Q: The target is an acyl carrier protein from Desulfovibrionaceae: MQQKTPEEFLQFLADVLMYDEAPLAMQEPFPALVFDSTGKLMLAAAVEQEYGFSLSLDDLVSCRTPGEVYELINKRA

The starting binder is a nanobody: QVQLVESGGGLVQAGGSLRLSCAASGRIRYINIYGWFRQAPGKERESVAAINWNSGDTHYADSVKGRFTISRDNSKNTVYLQMNSLKPEDTAVYYCAAVPLPLPFVEGNVRYWGQGTQVTVSS

Co-folded model of the target and the binder:
């Protein structure tokens, strides 16, 4: 799968997390209720579906912003 | 982002049949489980049947096993509930529901609901 642009990635996150209330931003922390343990499980499953590799919850716990998730995914893609 | 539109509800005599449809549209890529809940007057909403979209695996509430069948049509992005041998206790509003990957089909995980369709089973 081709690497997403930052804008495509933010839309991917919004779709995965089912979050429509406000735009996500690469450099701003996730809203707390959006990227809780459930949100991380949803994201890990979506990443496996899209990219074919497993992210652990430990990998995602270290990520505070969409940009950090983007870098993590791109490093492994 | 996702819309679920139910149809097929109505009034039927006990022992009869109805088929509900739920058409899904929008950004459905990360929805993995579709199904039906129902809510009878004075009762809490309960799960009825669910289908994993990709695998086709199904699950049913004990009260409907053998009488109800959930199915899908991939070309129409539509889920069906065939309800046979209907009983007065099946009277309820039936709601189509969608749960994101990888969450189980329970009410707290539902992210998209249809508007509901009334099913009334007369004795």
């Amino acid at each position: 799968m081709q690497q997403k642009t930052p804008e495509e990635f933010l839309q991917f996150l919004a779709d995965v997390l089912m979050y429509d209330e406000a735009p996500l931003a690469m450099q701003e922390p996730f809203p707390a209720l959006v990227f809780d343990s459930t949100g991380k499980l949803m994201l890990a499953a979506a990443v496996e579906q899209e990219y074919g590799f497993s992210l652990s919850l430990d990998d995602l716990v270290s990520c505070r912003t969409p940009g950090e998730v983007y870098e993590l995914i791109n490093k492994r893609a | 982002q996702v819309q679920l539109v139910e149809s097929g509800g109505g009034l039927v005599q006990a022992g009869g049949s109805l088929r509900l449809s739920c058409a899904a549209s929008g950004r459905i890529r990360y929805i993995n489980i579709y199904g039906w809940f129902r809510q009878a007057p004075g009762k809490e909403r309960e799960s009825v049947a669910a289908i994993n979209w990709n695998s086709g695996d199904t699950h049913y509430a004990d009260s409907v096993k053998g009488r109800f069948t959930i199915s899908r049509d991939n070309s129409k992005n539509t889920v069906y509930l065939q309800m046979n041998s209907l009983k007065p206790e099946d009277t309820a509003v039936y709601y189509c529901a969608a749960v994101p990957l990888p969450l189980p089909f329970v009410e707290g995980n539902v992210r998209y609901w249809g508007q509901g369709t009334q099913v009334t089973v007369s004795s």

Where do they meet?

A: On the target's helical residues around F12, D15, V16, M42, A45, A46 and E50, and its M18–D20 loop. The surface is largely hydrophobic, with acidic patches. Numbering is sequential along each chain, not by an antibody scheme. All structures and outcomes here are computed predictions, untested by experiment.

Q: Binder R27, in CDR1, forms a salt bridge with target D15. In CDR3, L103 touches target T38 and M42, and R111 touches M18 and M42. Should I prioritize R27K with L103W and R111W?

A: No, predicted binding falls sharply, and the design has no reliable pose. The bulky tryptophans may crowd M42, but no edit can be blamed individually.

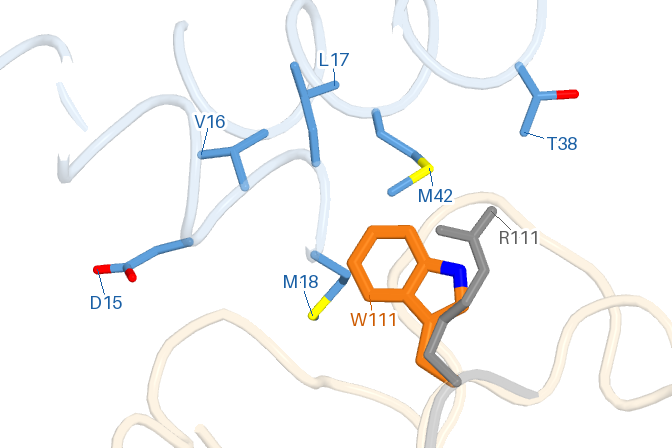
R111W is overlaid on the earlier pose near target M18 and M42, with the old side chain gray, the new one orange and target residues blue. Here and below, any dashes link polar atoms that lie close in one sampled model; the discussion ignores those that don't recur across predictions.

Q: Binder Y112, in CDR3, rests against target M18. Summarise the consequence of Y112F.

A: Enhanced predicted binding, making this the running best. F112 keeps the M18 contact, and binder R27 gains a salt bridge to target D20. A ring without the polar hydroxyl probably suits the greasy methionine better.

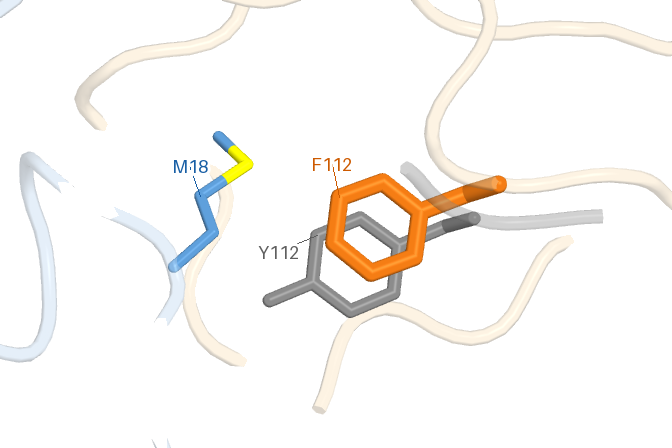
Y112F is shown beside target M18.

Q: I'm thinking about I33A, at a CDR1 position with no steady target contact. Worth it?

A: Probably, yes. A gain is predicted, and the edit is kept. A33 makes no steady contact either, so the contacts don't explain the gain.

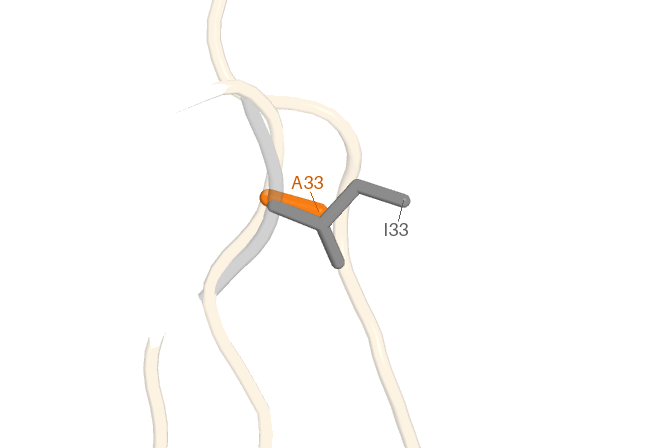
I33A is shown with no target residue close enough to draw.

Q: In CDR3, V106 has no steady target contact, while R111 now touches target M42. Is V106T with R111M likely to be harmful?

A: No, it is predicted to help, and both edits carry forward. T106 still makes no steady contact, and M111 stays against M42. Binder R27 gains contact with target A14 and M18, plus a hydrogen bond to the Y19 backbone. An uncharged side chain plausibly suits M42, though this design cannot separate the edits.

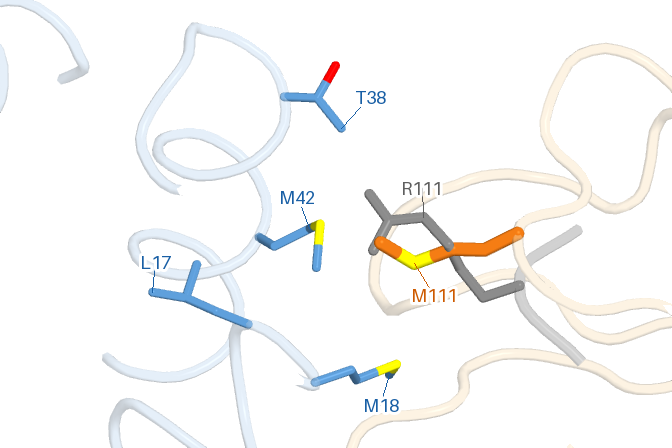
R111M is shown near target L17, M18, T38 and M42.

Q: Binder R27 now forms salt bridges with target D15 and D20 as well as that backbone bond, while L103 only grazes T38 and L41. What happens with R27K and L103I?

A: Predicted binding deteriorates, so neither is kept. I103 reaches M42, but K27 loses the D20 salt bridge and the Y19 hydrogen bond. Lysine may be unable to serve as many partners as arginine's broad guanidinium group, although L103I could also contribute.

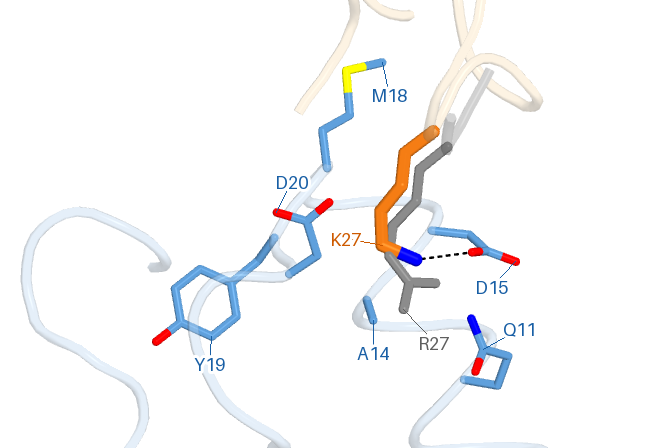
R27K is shown near target A14, D15, M18, Y19 and D20.

Q: Binder P102, in CDR3, lies against target L41 and A45. Should I prioritize P102F?

A: No, a large loss is predicted, with no dependable pose. Proline is compact and restricts the backbone, so phenylalanine may both crowd the helix and loosen the loop.

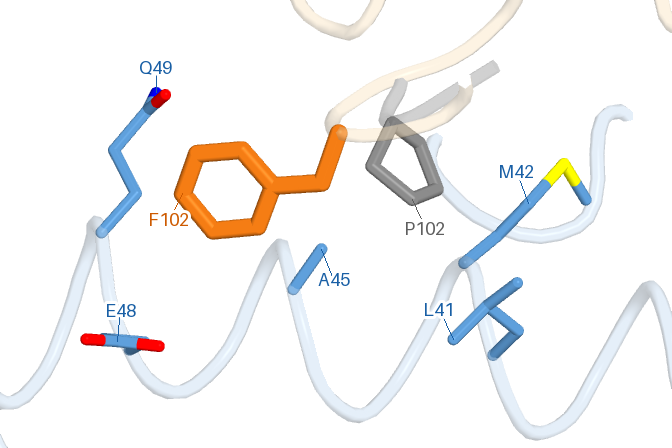
P102F is shown near target L41, M42 and A45.

Q: Binder I28, in CDR1, has no steady contact. In CDR3, L101 touches target A45 and F112 touches M18. Summarise the consequence of I28T, L101F and F112Y.

A: Greatly reduced predicted binding, so the running best stands. T28 makes no steady contact, F101 adds Q49, and Y112 stays on M18, but binder R27 loses its Y19 hydrogen bond. The restored hydroxyl at 112 is a suspect, since removing it helps on its own, but the other edits remain untangled from it only by guesswork.

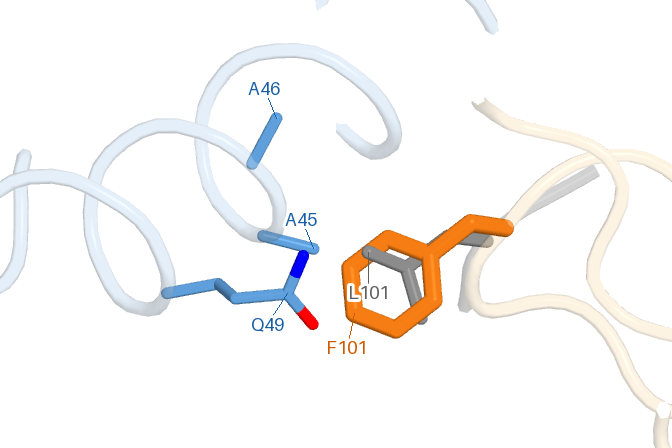
L101F is shown near target A45, A46 and Q49.

Q: I'm thinking about M111R alone, where the binder's methionine touches target M42. Worth it?

A: Probably not; binding is predicted to fall, so M111 stays. R111 touches both M18 and M42, yet binder R27 loses A14, M18 and the Y19 hydrogen bond. This isolates the benefit of methionine, probably because a charge sits poorly on this hydrophobic patch.

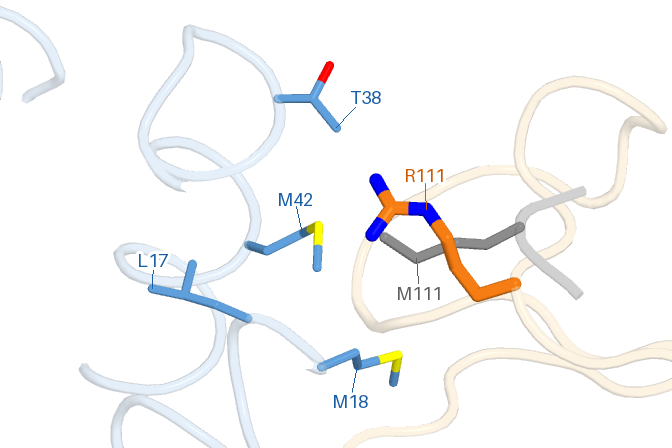
M111R is shown near target L17, M18, T38 and M42.

Q: Binder Y30, in CDR1, touches target F12, D15, V16, A46 and E50, hydrogen bonding to E50. W53, in CDR2, has no steady contact, and L101 touches A45. Is combining Y30W, W53K and L101F likely to be harmful?

A: No, a benefit is predicted, and this becomes the running best. W30 keeps F12, D15, V16 and A46, trading E50 for Q49. F101 spreads across A45, A46 and Q49, while K53 makes no steady contact. The small alanines may leave room for larger rings, though no single edit earns the credit.

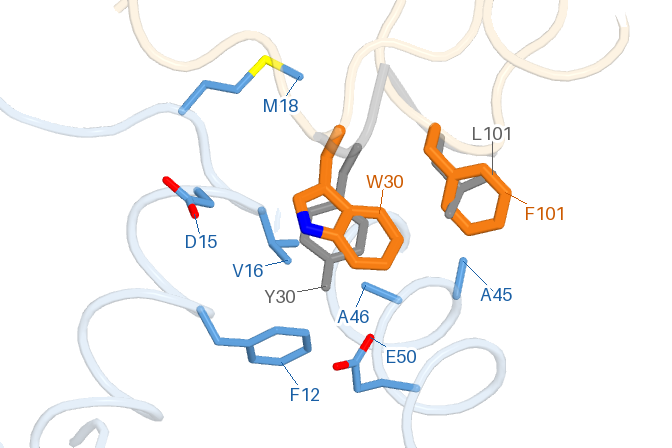
Y30W and L101F are shown near target F12, D15, V16, A45 and A46.

Q: Binder R27 pairs with target D15 and D20, F101 covers A45, A46 and Q49, and F112 meets M18. What happens with R27Y, F101Y and F112Y?

A: Predicted binding deteriorates severely, and no trustworthy pose emerges. Tyrosine cannot form the salt bridges at 27, and the other edits bring hydroxyls to largely nonpolar surfaces. Any of these could matter.

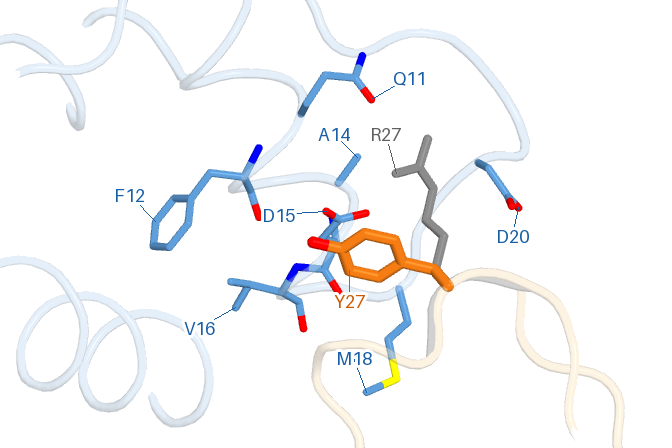
R27Y is overlaid on the earlier pose near target A14, D15, M18 and D20.

Q: Binder P100, in CDR3, sits against target M18 and M42. Should I prioritize P100L?

A: No, predicted binding drops steeply and the pose is uncertain. Leucine is hydrophobic too, so proline's compact shape or rigidity is probably what counts.

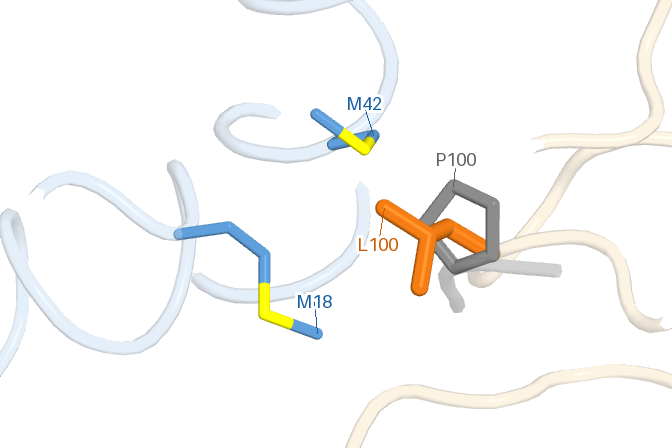
P100L is shown near target M18 and M42.

Q: Binder R27 also lies along target A14 and M18, and F112 touches M18. Summarise the consequence of R27W with F112Y.

A: Much weaker predicted binding, without a convincing pose. Tryptophan offers surface but no positive charge for D15 and D20. That may explain the loss, although F112Y is unfavorable in its own right.

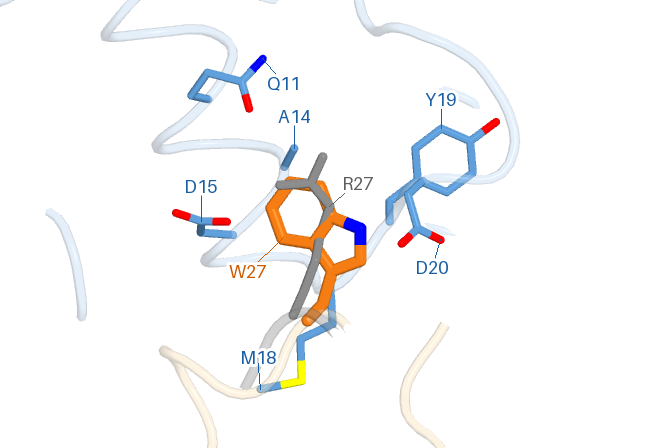
R27W is overlaid on the earlier pose near target A14, D15, M18 and D20.

Q: I'm thinking about I31T in CDR1, where isoleucine touches target M18. Worth it?

A: Probably not; a fall is predicted, so I31 stays. T31 only brushes M18, and binder Q1 loses its backbone hydrogen bond to that residue. Binder R29 gains a salt bridge to target E50, but this apparently cannot offset a smaller, more polar neighbor for M18.

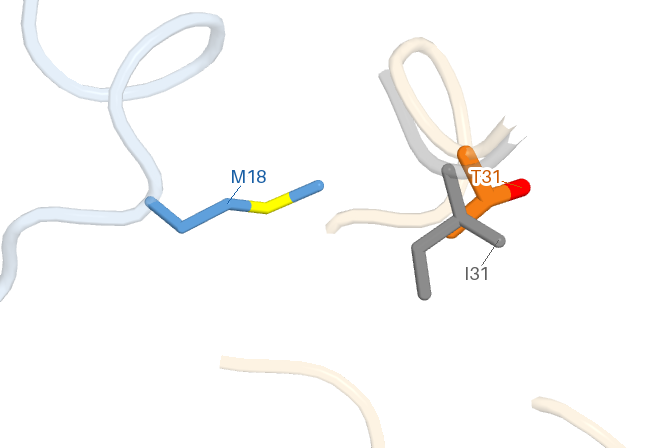
I31T is shown beside target M18.

Q: Binder P102 touches target A45, L103 grazes L41, and F112 touches M18. Is combining P102R, L103V and F112I likely to be harmful?

A: Yes, very harmful by prediction, with no reliable pose. As with P102F, a large residue replaces the proline, which may disturb the loop, but the other edits could share responsibility.

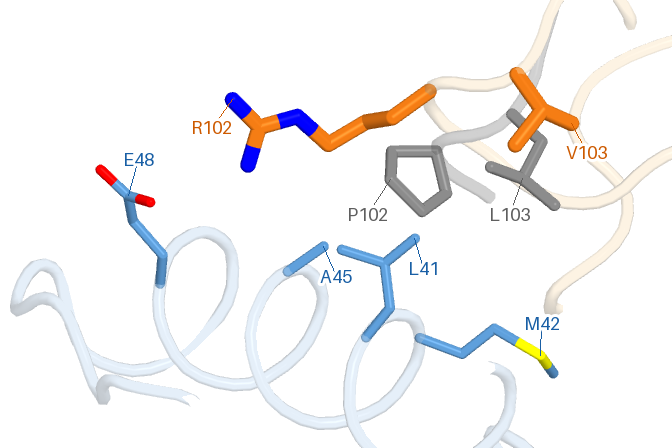
P102R and L103V are overlaid on the earlier pose near target L41, M42, A45 and E48.

Q: Binder R29, in CDR1, forms a salt bridge with target D15, while P100 and M111 both touch M18 and M42. What happens with R29Y, P100Q and M111V?

A: Predicted binding deteriorates greatly, and the pose is unresolved. The design removes a charge, replaces a proline and shortens a hydrophobic side chain. P100L suggests that losing the proline could be enough.

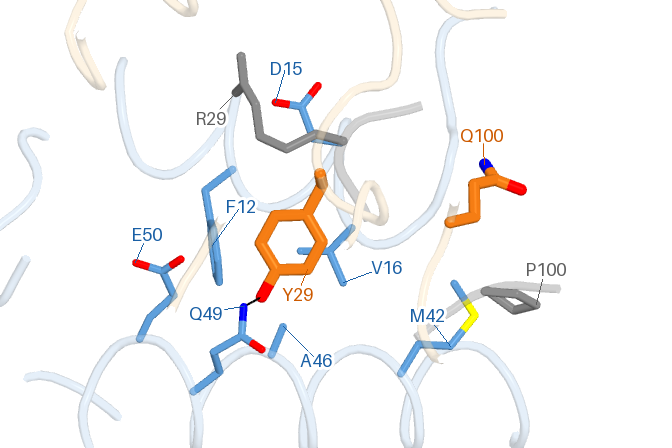
R29Y and P100Q are shown near target D15, V16, M42 and E50.

Q: Binder W30 spans target F12, D15, V16, A46 and Q49, and I31 touches M18. Should I prioritize W30G with I31V?

A: No, predicted binding falls heavily, with no dependable pose. Glycine removes a broad contact surface, the likelier cause, though valine also offers M18 less.

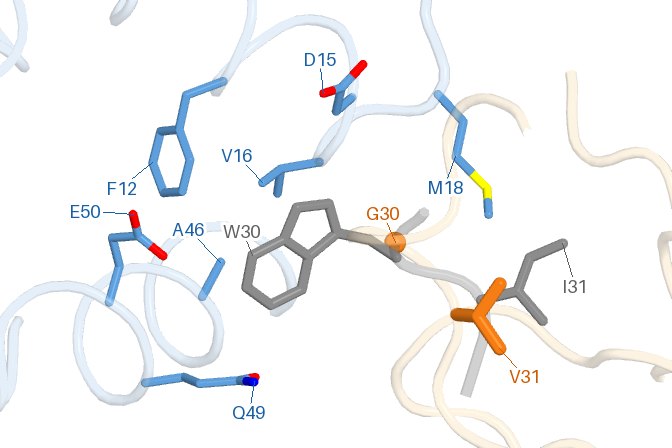
W30G and I31V are shown near target F12, D15, V16, M18 and A46.

Q: With binder W30 on that same patch, M111 on target M18 and M42, and F112 on M18, summarise the consequence of W30Y, M111R and F112Y.

A: Greatly reduced predicted binding. Y30 regains the E50 hydrogen bond but loses Q49, R111 lacks the M42 contact, and Y112 stays on M18. Binder Q1 also loses its backbone bond to M18. The reversions at 111 and 112 are each unfavorable alone, so the share due to W30Y is unclear.

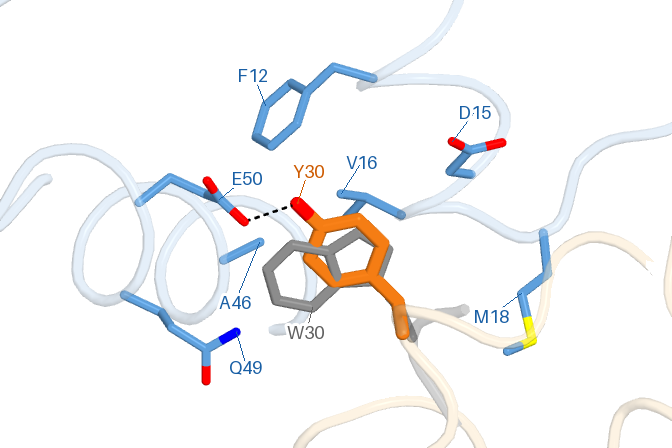
W30Y is shown near target F12, D15, V16, A46, Q49 and E50.

Q: Which design is best overall?

A: The one carrying Y30W, I33A, W53K, L101F, V106T, R111M and Y112F. It has a confidently modelled interface and far better predicted binding than the start: QVQLVESGGGLVQAGGSLRLSCAASGRIRWINAYGWFRQAPGKERESVAAINKNSGDTHYADSVKGRFTISRDNSKNTVYLQMNSLKPEDTAVYYCAAVPFPLPFTEGNVMFWGQGTQVTVSS

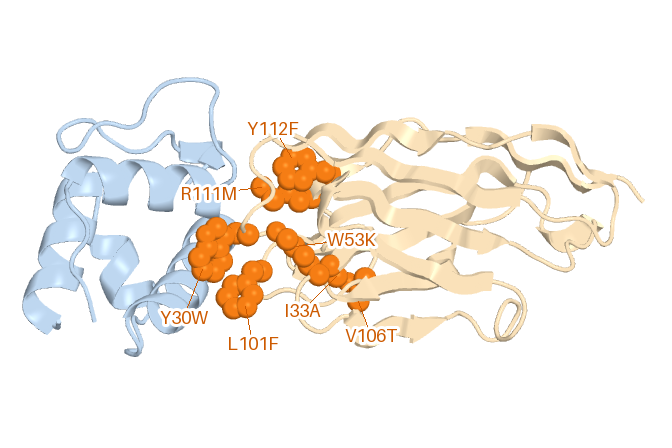
The final complex shows the target in pale blue and the binder in pale orange, with side chains that differ from the start as orange spheres.

Q: What does this target want from a binder?

A: The predictions favor hydrophobic cover for target M18 and M42, supplied by binder I31, P100, M111 and F112. They favor compact, rigid prolines at 100 and 102, the latter against target A45.

The best design also has arginine at 27, reaching target D15, D20 and the Y19 backbone, with R29 pairing with D15. Its W30 and F101 rings cover the helical surface from target F12 and V16 to A45, A46 and Q49. The evidence for these positions comes from combined edits, so it is less certain.

The predictions argue against replacing either proline, giving up R27, or stripping the ring from position 30. Beside the target's methionines, they disfavor threonine at 31, arginine at 111 and tyrosine at 112.